# Change by change: a minibinder on a lipocalin-like domain from Flavobacterium

The target is a lipocalin-like domain-containing protein from Flavobacterium, and the binder is a 67-residue minibinder.

Target sequence: MKKMKFVLLAAAGCLVLACDDERTTGNHDITGTYNLTAFNAPRAVDYDEDGVSSINLMEESRCFDDSRITINRDGTYILEENFISIQGTISFCDARVTKGTWTRSENSLTTTSDLDNDIVVNHYVFKTGNGMSGNTMTMITPNTSFPVRDGSGNPQSSSGTVGVTYTENPDNSY

Starting binder sequence: QPRPRRVVIRGKRYNPRTGYTRYVYEEEEPNPEGRRRPFVAHAPADDPDAAERLKRQIEAIAAELDQ

The two are predicted to dock like this:
Amino acid sequence: MKKMKFVLLAAAGCLVLACDDERTTGNHDITGTYNLTAFNAPRAVDYDEDGVSSINLMEESRCFDDSRITINRDGTYILEENFISIQGTISFCDARVTKGTWTRSENSLTTTSDLDNDIVVNHYVFKTGNGMSGNTMTMITPNTSFPVRDGSGNPQSSSGTVGVTYTENPDNSY
Amino acid sequence: QPRPRRVVIRGKRYNPRTGYTRYVYEEEEPNPEGRRRPFVAHAPADDPDAAERLKRQIEAIAAELDQ
């Protein structure tokens, strides 16, 4: 056993520091409030019964208005969902608030809800704006409920791939 | 115990193709968030009791939501 063990000192230490210390896309870059701008069903729905169908259900109901996600610097988030709720033949605007923690890796934002003993993990694809448009976060989820109407106009719940997009407020957070 | 909530009819539209009437109700007073929630329901147009039945059902739902 005469293998001279020789450690090239990790001059990589400098390279690693340069790569890590210059992260301009750290947690600070994504903090702020993002408003819901799209709730995309897997097919067009004429939910407001005006004769025009849309894939974006925000064009079919004001129930989604003011839905938002807030990403805080302390590693927490608040999700405020406004949505269509159905009880029997009655539909109405409903709301819920979810809180938890978030982490980020490059273009991926992961939220973990702080619900009792049930942990819900959501994944968003983050897209940086170009100075003329705000940053966005999009989540595409299979097997998600969305509202439709039957032939009599009664509300029904359907299931499919739903896409939601949250867009940063015009007053970009710094 | 839920507080009583009142709703009023804001719209009523018959659809001759389906034979159903669309009813739109709205809360008479704002909810705790300052909004008057709309409720939408459909019933057969030949049901003379539908508007009152739906009103009572919607008022019960609205009272539960304020808890």
């Amino acid at each position: 056993m005469k293998k001279m063990k020789f450690v090239l000192l990790a001059a990589a230490g400098c390279l690693v520091l340069a790569c890590d210390d210059e992260r301009t896309t750290g947690n600070h870059d994504i903090t702020g409030t993002y408003n819901l701008t799209a709730f995309n069903a897997p097919r067009a729905v004429d939910y407001d019964e005006d004769g025009v169908s849309s894939i974006n259900l925000m064009e079919e109901s004001r129930c989604f208005d003011d839905s938002r996600i807030t990403i805080n610097r302390d590693g927490t988030y608040i999700l405020e969902e406004n949505f269509i709720s159905i009880q029997g033949t009655i539909s109405f605007c409903d709301a819920r608030v979810t809180k938890g923690t978030w982490t980020r890796s490059e273009n991926s934002l992961t939220t973990t809800s702080d619900l009792d003993n049930d942990i819900v993990v959501n994944h968003y694809v983050f897209k940086t704006g170009n100075g003329m448009s705000g940053n966005t976060m999009t989540m595409i989820t299979p097997n998600t409920s969305f509202p439709v109407r039957d032939g009599s106009g009664n509300p029904q719940s359907s299931s499919g791939t739903v896409g939601v997009t949250y867009t940063e407020n015009p007053d970009n957070s710094y | 115990q839920p507080r009583p909530r009142r709703v009023v009819i804001r719209g009523k539209r018959y659809n001759p193709r389906t034979g159903y009437t669309r009813y739109v109700y709205e809360e008479e007073e704002p909810n705790p968030e300052g909004r008057r929630r709309p409720f939408v329901a459909h019933a057969p147009a030949d049901d003379p009791d539908a508007a009152e039945r739906l009103k009572r059902q919607i008022e019960a739902i609205a009272a539960e939501l304020d808890q």

The site combines target strand residues, including Gln87, Ile90, Ser91, Phe92, Cys93 and Ala95, with loop residues, including Asp48, Glu49, Thr89 and Ser152. It therefore has a greasy stretch around Ile90 and Phe92, and an acidic patch at Asp48 and Glu49.

In the starting design, the binder's helix placed Ile58, Ile61 and Leu65 against the greasy stretch. Its third strand added Pro38 on Cys93, Phe39 on Ile90 and Phe92, and Ala41 on Ile90, while the backbone of Val40 hydrogen-bonded to the backbone of Ser91. At the polar end, Arg22 formed a salt bridge with Glu49, and His42 hydrogen-bonded to Glu49 and to the backbone of Gly153. Thr18 and Tyr20 rested on Ser152, and Arg35 formed a salt bridge with Asp66.

Structures and outcomes alike are computed, not measured, so every binding effect below is a model's forecast. Whether any of these designs really binds is unknown. Each trial is compared with the incumbent, the best design so far.

## Trial 1: Arg13Lys and Leu65Glu

Arg13, on the binder's first strand, made only glancing contact with the target's Asp48 and Glu49. Leu65, on the helix, packed against Phe92. The changes kept the positive charge at 13 and put a negative one at 65.

The pair ranked lower than the incumbent, which stayed in place. Lys13 made no lasting contact. Glu65 still lay against Phe92 and gained a hydrogen bond to Gln87, but it also sat near the target's Asp94, another negative charge. A charged side chain is probably a poorer partner for Phe92 than leucine is, and the nearby like charge may have added to the cost.

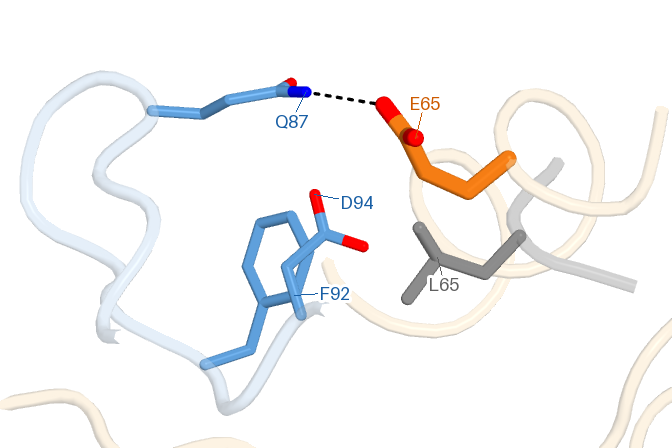
Close-up of Leu65Glu, with the old side chain in gray, the new one in orange and the target's Gln87, Phe92 and Asp94 in blue. Here and below, any dashes link polar atoms that lie close in one sampled model; some don't hold up in repeat predictions, and the text doesn't count them.

## Trial 2: Arg37His and Phe39Ser

Arg37, in the loop before the third strand, only brushed Cys93. Phe39, on that strand, packed against both Ile90 and Phe92. Serine there is small and polar where phenylalanine is large and greasy.

Predicted binding was far weaker, and the incumbent stayed. The model could not settle on a reliable placement for the new complex, so there were no new contacts to read. Losing a large hydrophobic side chain opposite Ile90 and Phe92 is a likely contributor, though Arg37His came along with it.

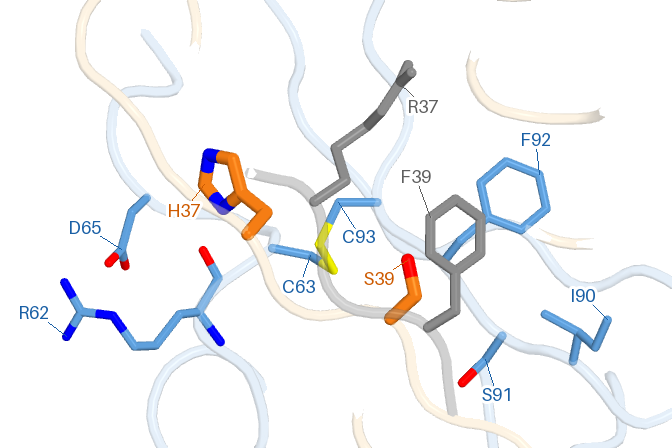
Close-up of Arg37His and Phe39Ser, with the target's Arg62, Cys63, Asp65, Ile90, Ser91, Phe92 and Cys93.

## Trial 3: Arg13Gln and Arg22Leu

Both changes removed a positive charge facing the acidic patch. Arg13 had its glancing contact with Asp48 and Glu49, while Arg22, on the second strand, held a salt bridge with Glu49.

The design scored below the incumbent, which was kept. Gln13 found no lasting partner, and Leu22 merely grazed Glu49 and Arg149. Leucine cannot pair with a negative charge, so the lost salt bridge probably mattered.

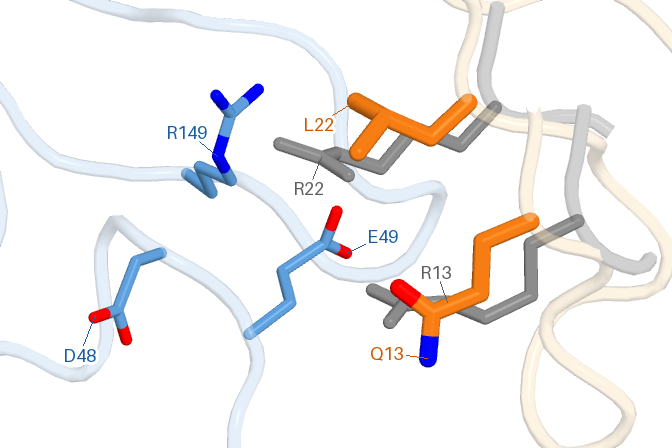
Close-up of Arg22Leu and Arg13Gln, with the target's Asp48, Glu49 and Arg149.

## Trial 4: Arg35Gln and Leu54His

Arg35, in the loop leading to the third strand, formed the salt bridge with the target's Asp66. Leu54, on the helix, touched Thr89 only lightly.

This combination was computed to be unfavorable, and the incumbent carried on. Gln35 had no lasting contact with the target, and His54 brushed Ile90 instead of Thr89. Glutamine is neutral and cannot replace a salt bridge, which may account for part of the drop.

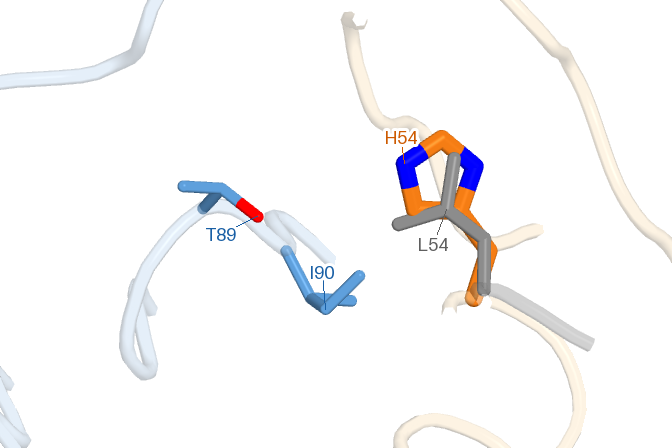
Close-up of Leu54His, with the target's Thr89 and Ile90.

## Trial 5: Arg22Gln and Ile58Leu

Arg22 was changed again, this time to a neutral but polar residue, removing its salt bridge with Glu49. On the helix, Ile58 packed against Ile90, and leucine kept the greasy character with a different shape.

The result ranked far lower than the incumbent, which remained. No dependable pose emerged, so the contacts cannot show which change did more. Glutamine's lack of charge opposite Glu49 is one plausible factor.

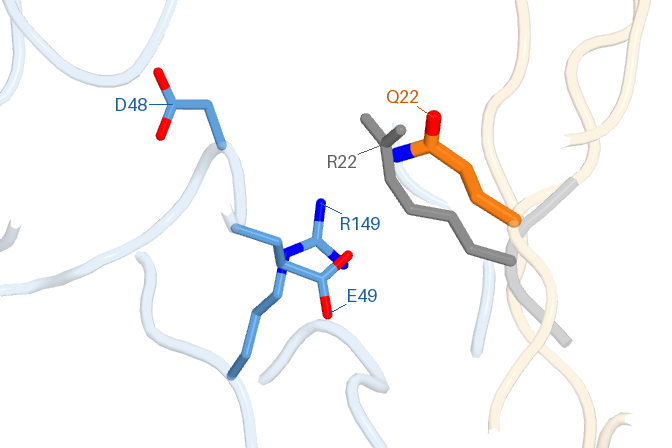
Close-up of Arg22Gln, with the target's Asp48, Glu49 and Arg149.

## Trial 6: Tyr20Ser and Ile61Leu

Tyr20, on the second strand, rested on Ser152. Ile61, in the middle of the helix's contact face, packed against Gln87, Ile90 and Phe92. One change trimmed a large aromatic residue to a small polar one, and the other swapped two greasy residues of equal size.

Predicted binding was stronger, and this design became the new incumbent, with both changes carried forward. Ser20 kept only a light touch on Ser152, while Leu61 held all three of its predecessor's partners. Elsewhere, Arg35 gained a hydrogen bond to Asn82, and Ala41 lost its contact with Ile90. Leucine evidently suits the greasy stretch in the model, but the contacts do not show how the gain divides between the two changes.

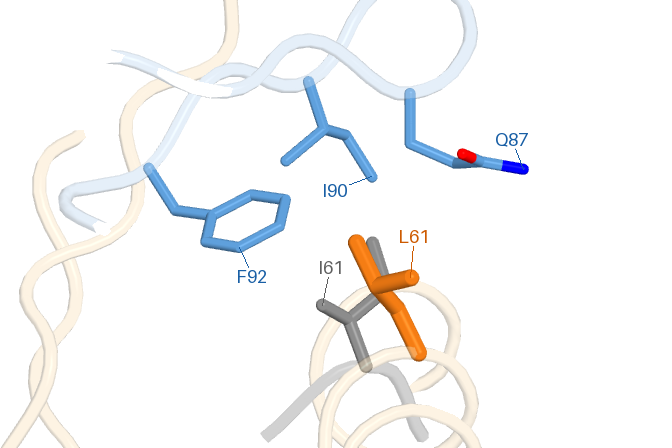
Close-up of Ile61Leu, with the target's Gln87, Ile90 and Phe92.

## Trial 7: Phe39Tyr and Leu65Lys

Phe39 still packed on Ile90 and Phe92, and Leu65 on Phe92. Tyrosine keeps the aromatic ring but adds a hydroxyl; lysine brings a positive charge to a region that includes Asp94.

The modelled interaction got far weaker, and the incumbent held. On paper the contacts looked respectable: Tyr39 kept both partners, and Lys65 stayed on Phe92 while forming a salt bridge with Asp94. Ser20 gained a hydrogen bond to the backbone of Ser152 and Ala41 regained Ile90, although Leu61 lost its contact there. Added polarity against a greasy surface may be the problem, but the listed contacts do not explain so large a drop.

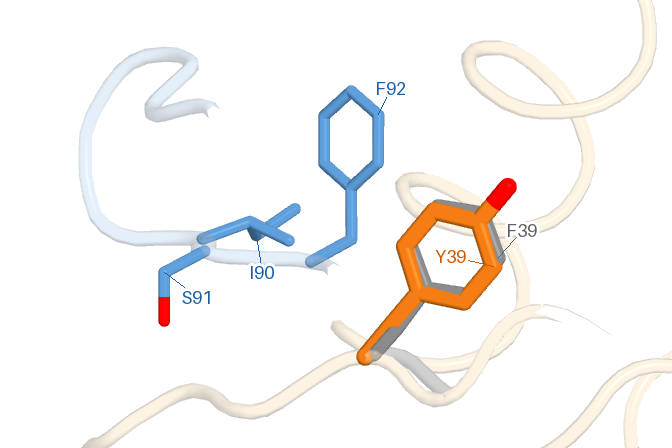
Close-up of Phe39Tyr, with the target's Ile90, Ser91 and Phe92.

## Trial 8: Pro38Lys and Leu61Tyr

Pro38, at the start of the third strand's contact, packed on Cys93 and hydrogen-bonded to it backbone to backbone. Leu61 covered Gln87, Ile90 and Phe92. The changes introduced a long charged chain at 38 and a bulky aromatic at 61.

The design scored far below the incumbent, which was retained. The model gave no trustworthy placement. Tyrosine is larger and more polar than leucine, so it may not fit the same space, but Pro38Lys could equally be responsible.

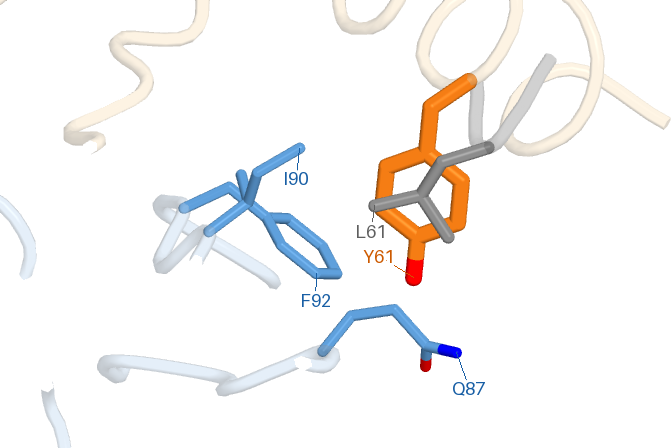
Close-up of Leu61Tyr, with the target's Gln87, Ile90 and Phe92.

## Trial 9: Ala50Gly and Gln57Glu

Both positions are on the helix, and neither did much at the interface. Ala50 had no lasting contact with the target, and Gln57 only skimmed Ile90.

Together the changes were computed to be favorable, and the design became the new incumbent. Gly50 still touched nothing consistently, and Glu57 skimmed Ile90 just as glutamine had. The contacts offer no explanation for the improvement.

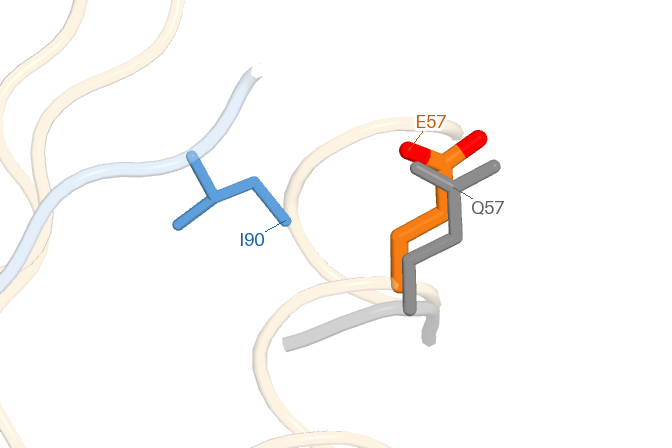
Close-up of Gln57Glu, with the target's Ile90.

## Trial 10: Glu33Gln and Val40Ser

Glu33, in the loop before the third strand, had no lasting contact with the target. Val40, on that strand, was held to Ser91 by a hydrogen bond between the two backbones. Serine is smaller and more polar than valine.

This version ranked higher and replaced the incumbent, carrying both changes forward. Ser40 preserved the backbone pairing with Ser91, and Gln33 remained out of contact. Arg22 gained a hydrogen bond to the backbone of Asp48, which may have helped, though neither change can be singled out.

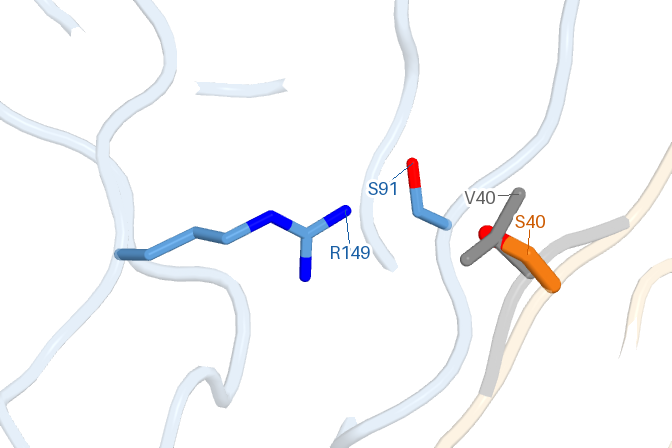
Close-up of Val40Ser, with the target's Ser91 and Arg149.

## Trial 11: Phe39Val and His42Tyr

Phe39 packed on Ile90 and Phe92. His42, farther along the same strand, hydrogen-bonded to Glu49 and packed on Gly153. Valine is greasy but much smaller than phenylalanine, and tyrosine is bulkier than histidine.

Predicted binding was far weaker, so the incumbent stayed. Again no reliable pose came back. Valine would cover less of Ile90 and Phe92, a reasonable suspect, but the change at 42 cannot be cleared.

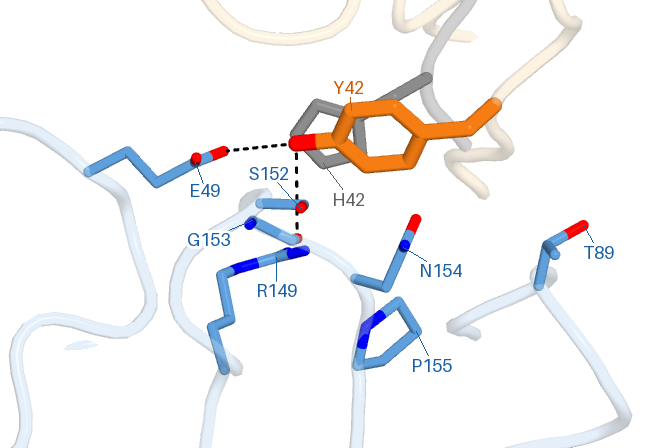
Close-up of His42Tyr, with the target's Glu49, Thr89, Arg149, Ser152, Gly153, Asn154 and Pro155.

## Trial 12: Arg22Asp and His42Ile

Arg22 now had two roles, a salt bridge with Glu49 and a hydrogen bond to the backbone of Asp48, despite lying near the like-charged Arg149. His42 kept its hydrogen bond to Glu49 and its packing on Gly153. The changes reversed the charge at 22 and made 42 greasy.

The outcome was computed to be strongly unfavorable, and the incumbent was unchanged. The binder shifted on the target: Ser40 paired with Cys93, Ile42 paired with Ser91 through its backbone, and Ala41 moved onto Phe92. Asn15 gained a hydrogen bond to Glu49, but Arg13 lost one to that residue's backbone, and Arg35 lost both Asn82 and Ala95. Asp22 ended up near Glu49, where two negative charges would be expected to repel.

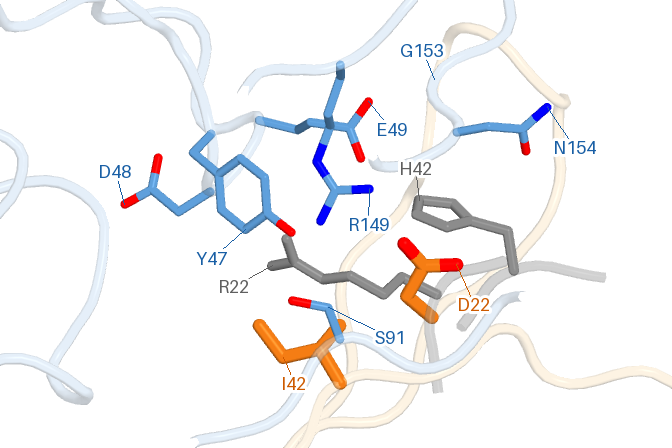
Close-up of Arg22Asp and His42Ile, with the target's Tyr47, Asp48, Glu49, Ser91, Arg149, Gly153 and Asn154.

## Trial 13: Phe39Ile and Ile58Thr

Two residues facing Ile90 changed at once. Phe39 also covered Phe92; isoleucine there is greasy but lacks the ring. Ile58, on the helix, became the more polar threonine.

The pair ranked far below the incumbent, which stayed. The model did not produce a dependable complex. Both changes reduce hydrophobic bulk near Ile90, which plausibly weakens the modelled interface, but their shares are unknown.

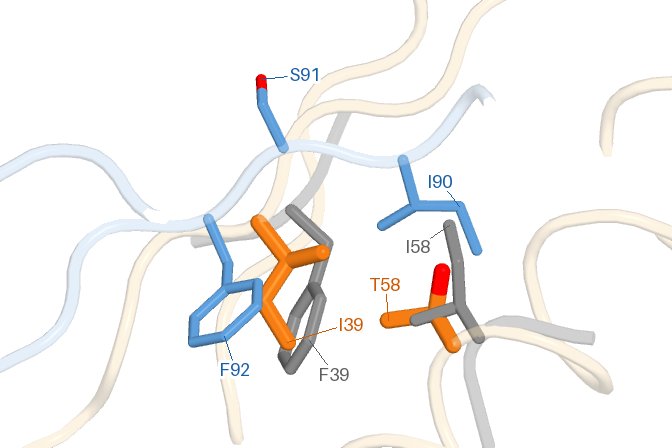
Close-up of Phe39Ile and Ile58Thr, with the target's Ile90, Ser91 and Phe92.

## Trial 14: Arg17Ile and Glu57Met

Arg17, in a loop, had no lasting contact with the target, and Glu57 skimmed Ile90. Both changes replaced a charged residue with a greasy one.

The design scored below the incumbent, and nothing was carried forward. Met57 did pack more fully against Ile90, while Ile17 still touched nothing consistently. Arg13, however, lost its hydrogen bond to the backbone of Asp48, which may have outweighed the extra greasy contact.

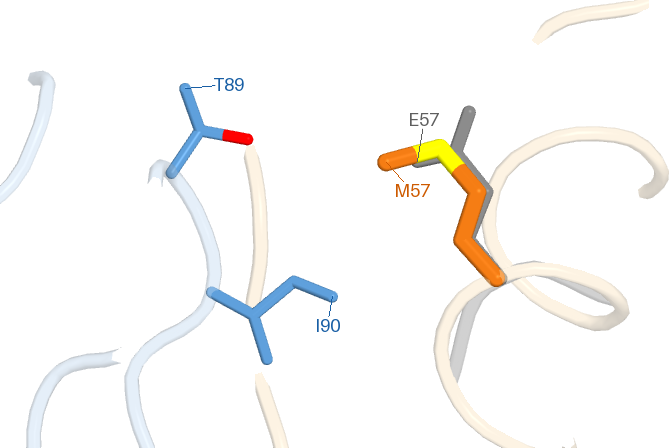
Close-up of Glu57Met, with the target's Thr89 and Ile90.

## Trial 15: Arg22Tyr and Leu65Ile

Arg22 held its salt bridge with Glu49 and its hydrogen bond to the backbone of Asp48, and Leu65 lay against Phe92. The first change traded charge for an aromatic ring; the second was a swap between greasy residues.

Predicted binding fell a long way, and the incumbent remained. Ile65 still packed on Phe92, but Tyr22 only grazed Asp48, Glu49 and Arg149. The missing positive charge beside Glu49 is a likely factor, with some doubt left by the change at 65.

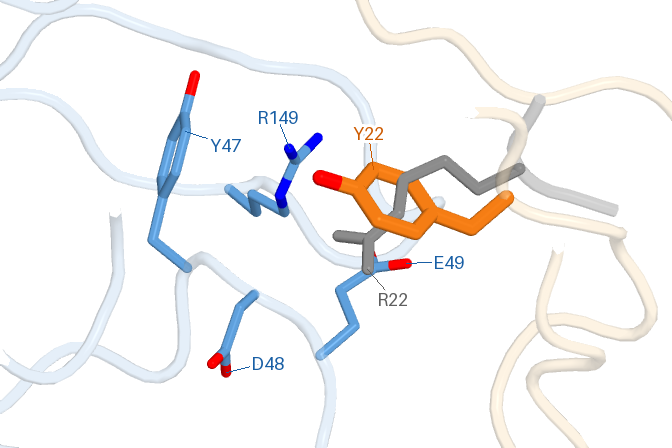
Close-up of Arg22Tyr, with the target's Tyr47, Asp48, Glu49 and Arg149.

## Trial 16: Arg22Gln and Ile58Met

Glutamine returned at 22, in place of the arginine bound to Glu49 and the backbone of Asp48. This time its companion was methionine at 58, replacing the isoleucine packed on Ile90.

The modelled interaction got weaker, and the incumbent kept its place. Met58 maintained the contact with Ile90, whereas Gln22 made only slight contact with Glu49 and Arg149. Losing the charge pairing with Glu49 is again a plausible reason.

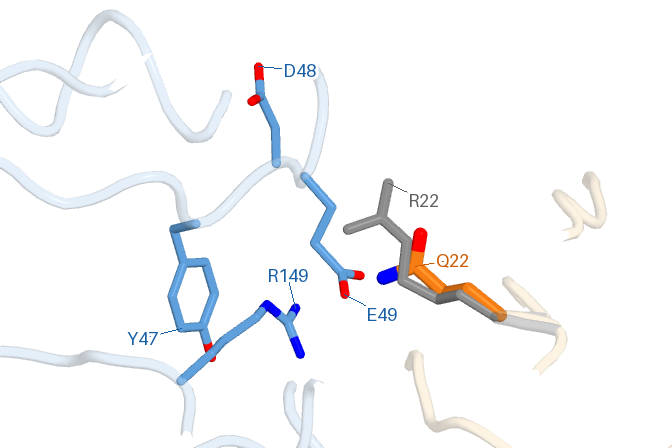
Close-up of Arg22Gln, with the target's Tyr47, Asp48, Glu49 and Arg149.

## Trial 17: Arg13Lys and Ser40Val

By this stage Arg13 was hydrogen-bonded to the backbones of Asp48 and Glu49, and Ser40 was paired with Ser91 backbone to backbone. The changes kept the charge at 13 and restored the starting valine at 40.

The combination ranked lower, leaving the incumbent as it was. Val40 kept the pairing with Ser91, but Lys13 had no lasting contact. The lost hydrogen bonds at 13 probably contributed; the return to valine may have too.

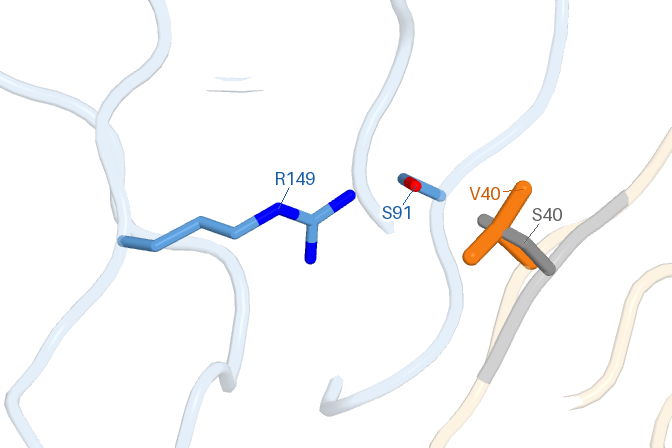
Close-up of Ser40Val, with the target's Ser91 and Arg149.

## Trial 18: Pro38His and Glu57Leu

Pro38 packed on Cys93 and shared a backbone hydrogen bond with it, while Glu57 skimmed Ile90. Histidine is more polar than proline, and leucine replaced a charge with a greasy side chain.

This design was computed to be far less favorable, and the incumbent survived. His38 kept the backbone hydrogen bond but no longer packed on Cys93. Leu57 touched Ile90 as lightly as glutamate had. The lost packing at 38 may matter, but it seems a thin explanation for so large a fall.

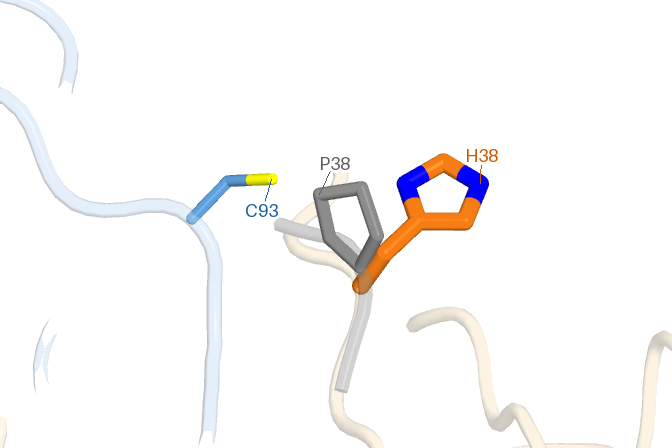
Close-up of Pro38His, with the target's Cys93.

## The best design and what this target wants

The overall best is the design that emerged from trial 10. It differs from the start by Tyr20Ser, Glu33Gln, Val40Ser, Ala50Gly, Gln57Glu and Ile61Leu, and it ranked far higher than the starting design.

Final binder sequence: QPRPRRVVIRGKRYNPRTGSTRYVYEEEEPNPQGRRRPFSAHAPADDPDGAERLKREIEALAAELDQ

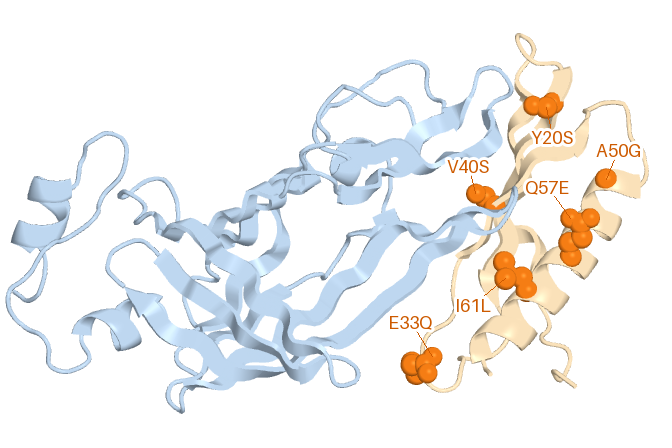
The whole final complex, with the target in pale blue, the binder in pale orange and the side chains that differ from the start as orange spheres.

Every trial combined two changes, so these lessons are what the predictions favor, not isolated effects.

The core is greasy. Opposite Ile90 and Phe92, the predictions favor phenylalanine at 39: serine, tyrosine, valine and isoleucine all came in far lower, each with a companion change. On the helix they favor isoleucine at 58 and leucine at 61 and 65. Polar, charged or bulkier replacements there fared poorly, but so did some greasy ones, in company with changes at Arg22.

The acidic patch calls for positive charge. Arg22 faces Glu49, and leucine, glutamine, aspartate and tyrosine all ranked lower in its place. Arginine also looks preferable at 13, where lysine and glutamine lost contact. His42 is best kept for its hydrogen bond to Glu49, and Arg35 for its polar contacts.

Along the third strand, the backbone pairing with Ser91 and Cys93 should be preserved. Serine at 40 seems to suit it better than valine, and proline at 38 better than lysine or histidine, though neither point is isolated.

At the edges, more contact was not reliably better: methionine at 57 packed more fully on Ile90, yet its design ranked lower. The predictions advise against negative charge near Glu49 or Asp94, polar groups against Phe92, and trading the arginines for neutral residues.